The target is a bacterial GCN5-related N-acetyltransferase.

Target sequence: MKMPPEPSKTRKKFSVHLLAQGDVKVFQELAHEVWPITYKDVLSKDQISYMLEMMYSKEALRQQQQDGCDLYLLQADKHSIGFLSLQHNKDNSGKTKVQKIYVLTEYQGTGAGRFLMNFAIEEAKKQGAAAVFLNVNRYNKALYFYEHFGFKNMFSEDNDIGKGYFMEDYVMEMPITSA

Starting minibinder sequence: MLTEFEKEFLEAFIKLIVMYQNAENGAQKVLAFLEENRSKLTPKAYERFAGLHAYFAMYGGDLTEEELKERFEKIQ

A model of the two together, with the target as the first chain:
Amino acid sequence: MKMPPEPSKTRKKFSVHLLAQGDVKVFQELAHEVWPITYKDVLSKDQISYMLEMMYSKEALRQQQQDGCDLYLLQADKHSIGFLSLQHNKDNSGKTKVQKIYVLTEYQGTGAGRFLMNFAIEEAKKQGAAAVFLNVNRYNKALYFYEHFGFKNMFSEDNDIGKGYFMEDYVMEMPITSA
Amino acid sequence: MLTEFEKEFLEAFIKLIVMYQNAENGAQKVLAFLEENRSKLTPKAYERFAGLHAYFAMYGGDLTEEELKERFEKIQ
């Protein structure tokens, strides 16, 4: 089996930036870039297009901010390379939900995903959350990444998202034990 | 229970992951290597390699061969 040639490598400095209300254009652009690649073997193209409009239109993102979601961009040096959405203590749950967490495919394998998740966990700790939880499609292999952080599969959900489409998810949770 | 080819593939795949960490499009290039060999893998082994790739894609940056071997053994 023939191995590819050794690549060139560069160091990256990561940072995460909270977005002001309505400042959602780059967040939307990143989602349109990453979603077709992430879900090509999991969801149909029509479902991907529907969900991008439903959850990532400028109007939808602005409404999510109004409803209590904090939207963030992940940057490597000066490039926006990923995004995060967190929702703290919805309905007095005492928990933080990771609503969205994505890294552009060209920046995967660089520690960017780990950096972004560590940021999310630290924000949840600052809010005094008892746990962090998220939904992940049962066929999305990112579940192995979440298991590494200590997320455990708590139960399954089938979510009707309209137009006859469903998201078949695990709900995964990681307890936070620091006070 | 990996086939003989799959055992050889695992060693090569792990070395490739370590080689391509922190490279531009590194995760995509490792995935391309997996997809080029997909027809030589059983469906079950392919899913385990794809799981290891997903772990690398999101977590990787300083993974060792030893860590990757340990992670692969946990993927079903």

All structures and mutation effects here come from computational prediction, and none is measured.

The first round combines V18F, G51F and R71A. The binder's V18 backbone hydrogen-bonds to target K9, while its G51 and R71 only graze the surface around target Y144. Does predicted binding drop?

Yes, it drops, so the starting design remains the incumbent, the best so far. F51 rests on target K141, but F18 loses the hydrogen bond and A71 has no lasting contact. Backbone bonds to target T110 and R114 also disappear, perhaps because added bulk displaces the binder.

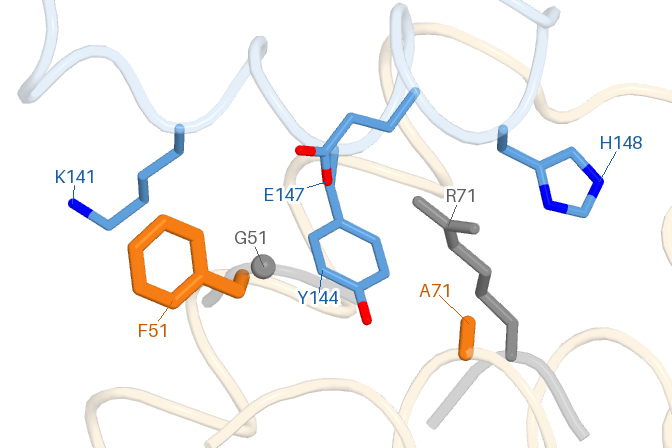
G51F and R71A near target K141, Y144, E147 and H148, with old side chains gray, new ones orange and target residues blue. Each close-up shows one of several predicted models, with close polar atoms joined by dashes; the text goes by what most predictions agree on, which may be fewer bonds.

The binder's loop residue A23 touches target P7. In its third helix, M58 and Y59 lie against target F145, and Y59 hydrogen-bonds to target H148. Do A23S, M58F and Y59F tend to improve or spoil modelled binding?

They seem to do neither and are set aside. F58 reaches target I101 and M117, but hydrogen bonds to target H148 and T110 vanish, so gains and losses may cancel.

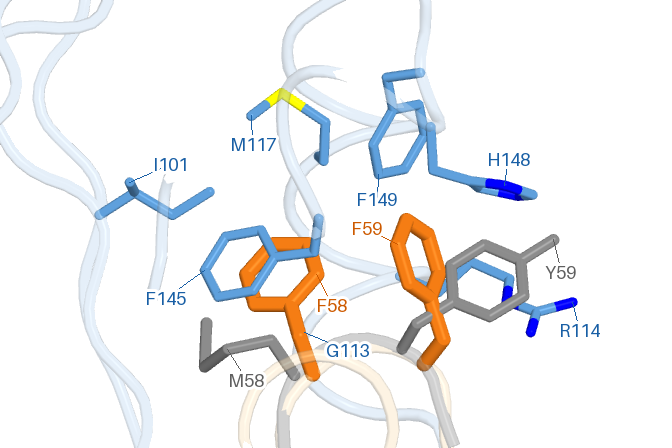
M58F and Y59F among target I101, R114, M117, F145 and H148.

In the binder's first helix, A12 touches target M1, and in its third, E47 forms a salt bridge with target K141. What do A12L and E47A do to binding?

They weaken it in the prediction, and the incumbent stays. L12 extends to target M3, while A47 cannot pair with the lysine. The lost charge pair is a plausible cause, though this round cannot separate the mutations.

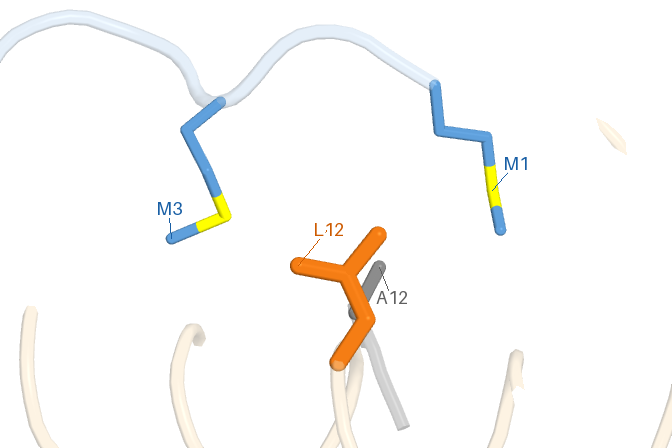
A12L beside target M1 and M3.

The binder's M19, in helix 1, lies along target E6 and P7, and its Q28, in helix 2, meets target T105. Would M19Y and Q28M disrupt binding?

No, predicted binding looks undisturbed, and neither is kept. M28 still meets T105, and Y19 hydrogen-bonds to the target backbone from P4 to E6. Possibly offsetting this, binder Y20 loses its bond to target P5, and binder F5 and F9 leave target M1.

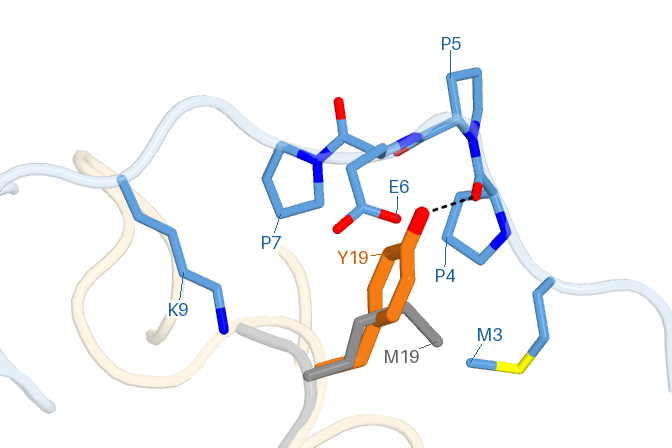
M19Y along target M3 to P7 and K9.

The binder's loop residue N25 leans on target E106 and shares a backbone hydrogen bond with it. Judge the N25G variant: does computed binding drop?

No, it holds steady, and the incumbent stands. Glycine gives up the packing but keeps the backbone bond, suggesting that the asparagine side chain adds little.

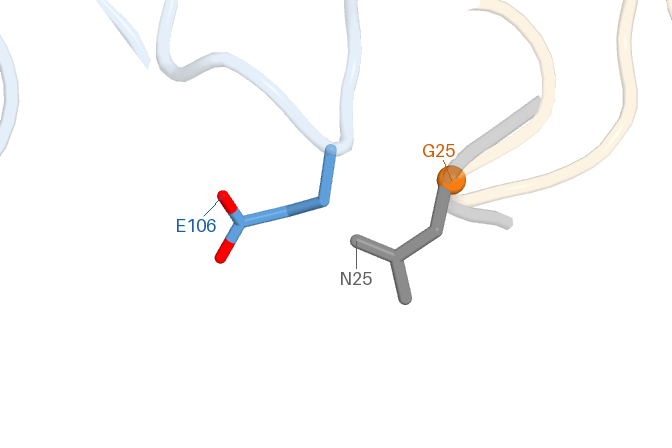
N25G beside target E106.

Now N25G joins A50E and Y59A. Binder N25 touches target E106, A50 touches target K141, and Y59 nestles among target R114, F145, H148 and F149. Is this combination expected to improve or spoil binding?

Apparently neither, so it is not adopted. E50 still touches K141, though binder E47 loses its salt bridge there. A59 packs only against F145, with a backbone bond to R114. Binder E24 gains a hydrogen bond and packing with target Y107, which may help make up for the missing ring.

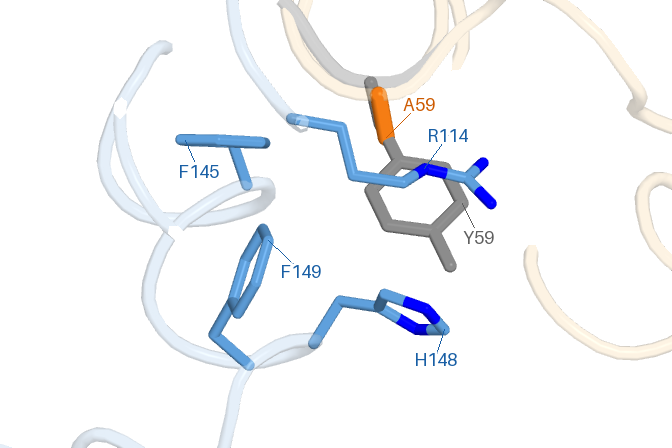
Y59A facing target R114, F145, H148 and F149.

The binder's L16 and F33, in helices 1 and 2, together cover target M1, M3 and P4, while its Q28 meets target T105. What do L16M, Q28F and F33M do to predicted binding?

Nothing notable, and the incumbent is unchanged. M16 preserves the leucine's contacts, F28 only brushes T105, and M33 lets go of P4. This region seems to tolerate some hydrophobic exchanges.

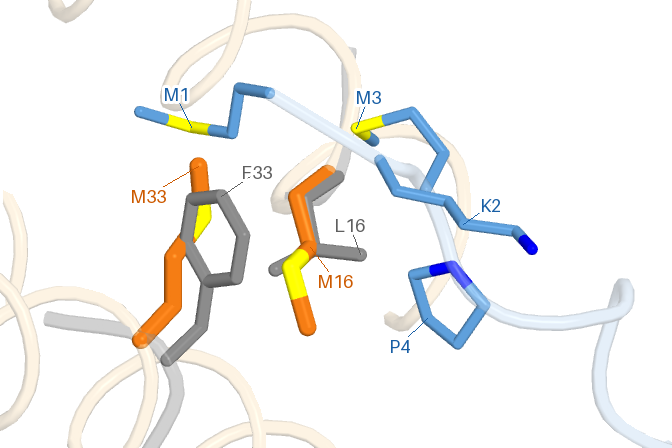
L16M and F33M beside target M1 to P4.

Would A12L alone, enlarging the binder alanine that touches target M1, disrupt binding?

No, modelled binding looks undisturbed, and alanine stays. Leucine again reaches target M3 without evident benefit. That points to E47A as the likelier cause of the earlier pair's decline, although the variant containing A50E loses the same salt bridge at no net cost.

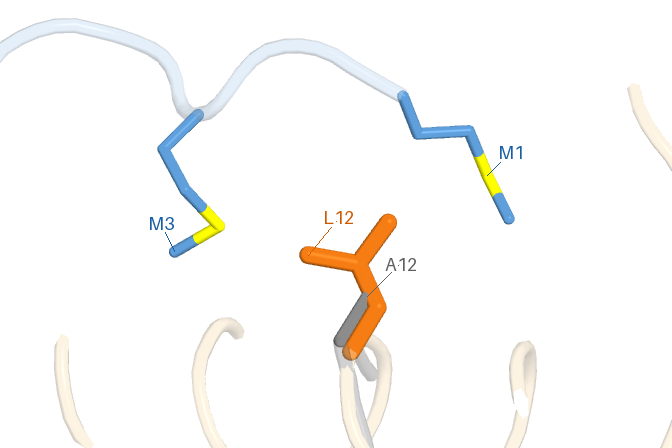
A12L with target M1 and M3.

In binder helix 3, A57 sits against target Q108 and bonds backbone to backbone with target G109. Judge A57F: does predicted binding drop?

Yes, it drops sharply, and the mutation is discarded. The binder can no longer be placed reliably, so there are no new contacts to read. A phenyl ring probably cannot fit where the backbones approach so closely.

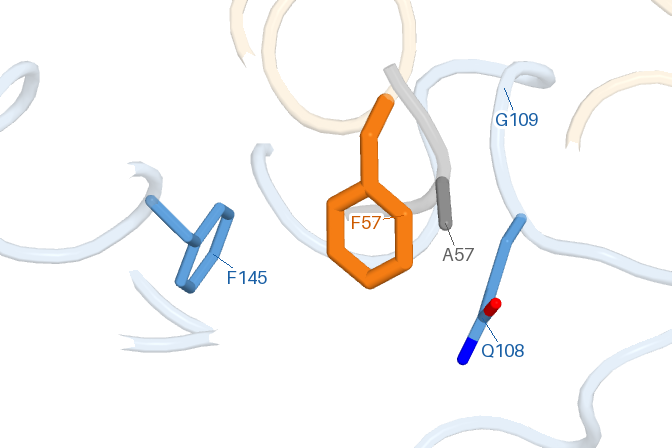
A57F near target Q108, G109 and F145.

The binder's E8, in helix 1, skims target M1. In its loops, N22 makes a backbone hydrogen bond to target G109, as G60 does to target T110 and G111. Do E8K, N22M and G60F tend to improve or spoil binding?

They are predicted to spoil it badly, and none is kept. No trustworthy bound arrangement emerges. G60F is a reasonable suspect, since glycine allows tight turns and close approaches, but its effect is not isolated.

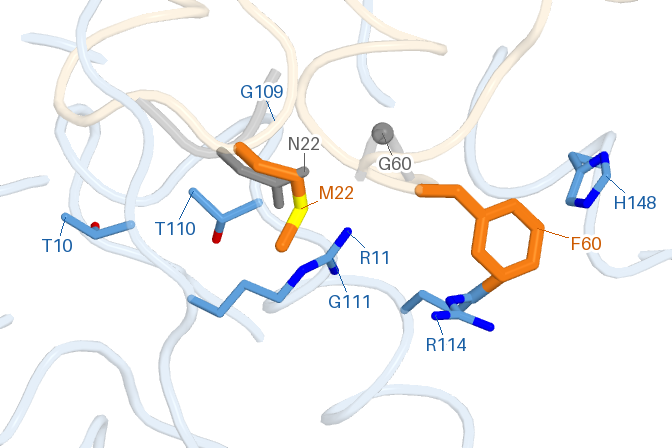
N22M and G60F near target T10, G109, T110 and G111.

Binder M19 lies along target E6 and P7, while the binder's loop residue E24 hardly reaches target E106. What do M19R and E24L do to binding?

They strengthen predicted binding, and this variant becomes the incumbent. R19 keeps the packing and adds a salt bridge to target E6 and a hydrogen bond to the target's P4 backbone. L24 settles against target E106 and Y107. Both mutations plausibly suit acidic surroundings, one by adding a positive charge and the other by removing a negative one, but their contributions cannot be separated.

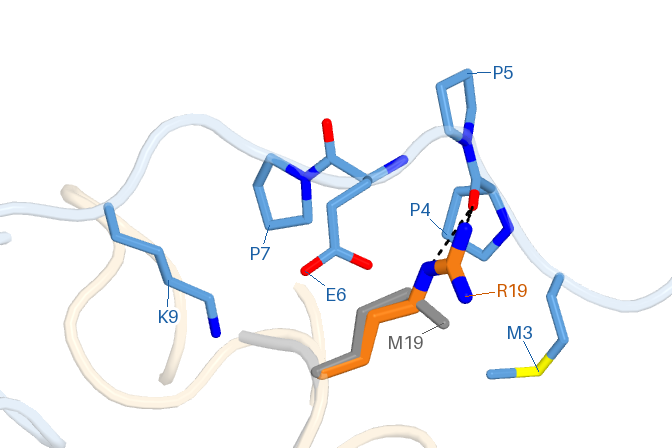
M19R along target M3 to P7 and K9.

In binder helix 3, Y55 touches target H148 and hydrogen-bonds to it. Would Y55F disrupt binding?

No, it enhances computed binding and is carried forward. The ring stays against H148 and now also meets target Y144, while binder R71 shifts its hydrogen bond from the Y144 backbone to H148. Removing the hydroxyl probably lets the ring fit this aromatic patch better.

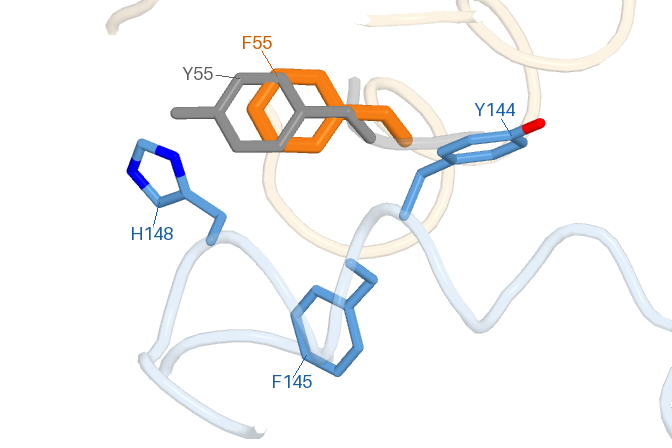
Y55F among target Y144, F145 and H148.

One turn away on that helix, G51 has only glancing contact with target K141 and Y144. Judge G51A: does predicted binding drop?

No, it holds steady, and the incumbent keeps glycine. The new methyl group touches Y144, apparently too small an addition to matter.

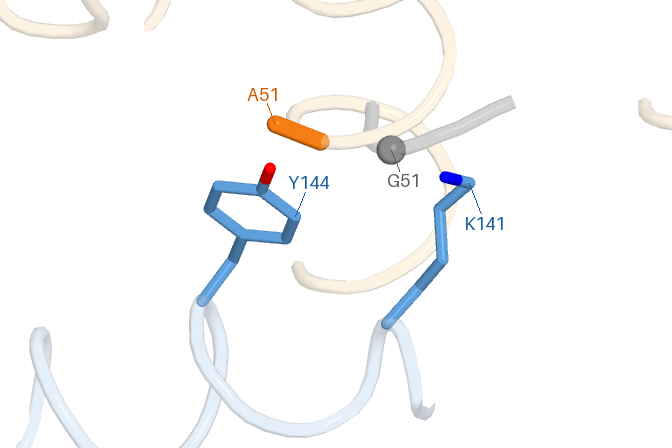
G51A near target K141 and Y144.

The binder's own M1 has no stable target contact. Its N22 now shares backbone bonds with target T10 and G109, and its R71, in helix 4, bonds to target H148. Do M1E, N22G and R71S tend to improve or spoil binding?

They tend to improve it in the prediction, and all three enter the incumbent. E1 stays off the interface, G22 retains the G109 bond, and S71 rests on target Y144. Binder A54 and F55 gain packing with target A142 and F145 respectively, and binder G60 regains a backbone bond to target T110. Smaller side chains may let the binder seat more closely, though no single mutation can be credited.

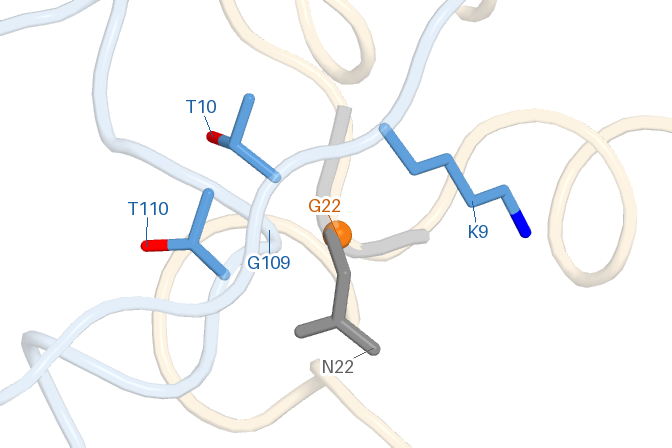
N22G near target K9, T10, G109 and T110.

Binder Y59 still lies among target R114, F145, H148 and F149, hydrogen-bonded to the histidine. What does Y59V do to binding?

It weakens modelled binding, so tyrosine stays. Valine touches F145 and H148 but loses F149 and the histidine bond, and the recent gains at binder A54, F55 and G60 disappear. The ring seems to support this incumbent's fit, even though an earlier combination tolerates alanine here.

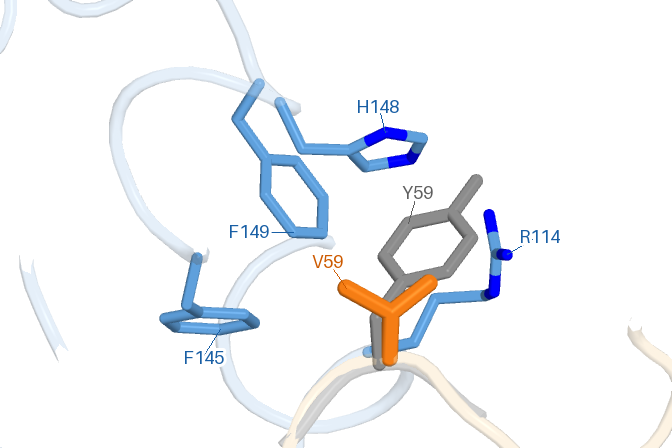
Y59V facing target R114, F145, H148 and F149.

The binder's G22 bonds to target G109, its L24 now touches target K12 and Y107, and its Y59 spans target R114, F145, H148 and F149. Would G22N, L24K and Y59A disrupt binding?

Yes, predicted binding suffers, and the incumbent stands. N22 keeps the G109 bond and K24 forms a salt bridge with target E106, but A59 packs only against F145. Binder A54, F55 and G60 lose the same contacts as with valine, hinting at the missing ring, although reversing N22G may also contribute.

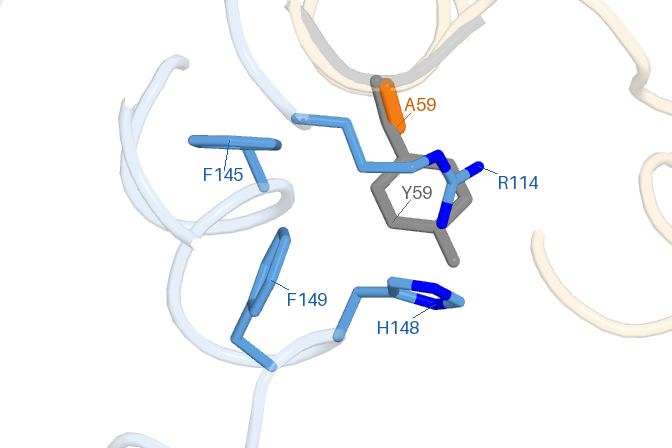
Y59A with target R114, F145, H148 and F149.

The best design overall carries M1E, M19R, N22G, E24L, Y55F and R71S. It has a confidently modelled interface and is predicted to bind far better than the start.

Final sequence: ELTEFEKEFLEAFIKLIVRYQGALNGAQKVLAFLEENRSKLTPKAYERFAGLHAFFAMYGGDLTEEELKESFEKIQ

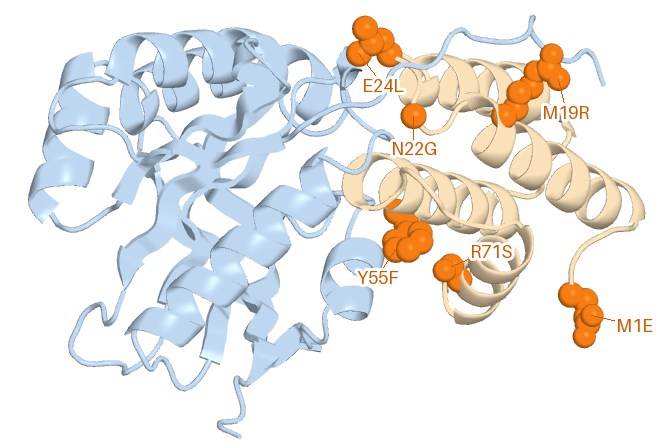
The final complex, with the target pale blue, the binder pale orange and side chains that differ from the start as orange spheres.

The predictions favor a binder whose backbone hydrogen-bonds to the target's G109 to R114 stretch, with small residues at binder positions 22, 57 and 60. Against the target's aromatic patch of Y144, F145, H148 and F149, they favor phenylalanine over tyrosine at binder position 55 and tyrosine over valine at 59, each supported by a single mutation.

Evidence from combined mutations, which is less direct, favors arginine at binder position 19 facing target E6, leucine at 24 beside target Y107, serine at 71, and glutamate at 47 opposite target K141. Extra packing at binder positions 12 and 51 brings no predicted gain. Above all, the predictions argue against bulk at 57, and probably at 60, where the two backbones meet.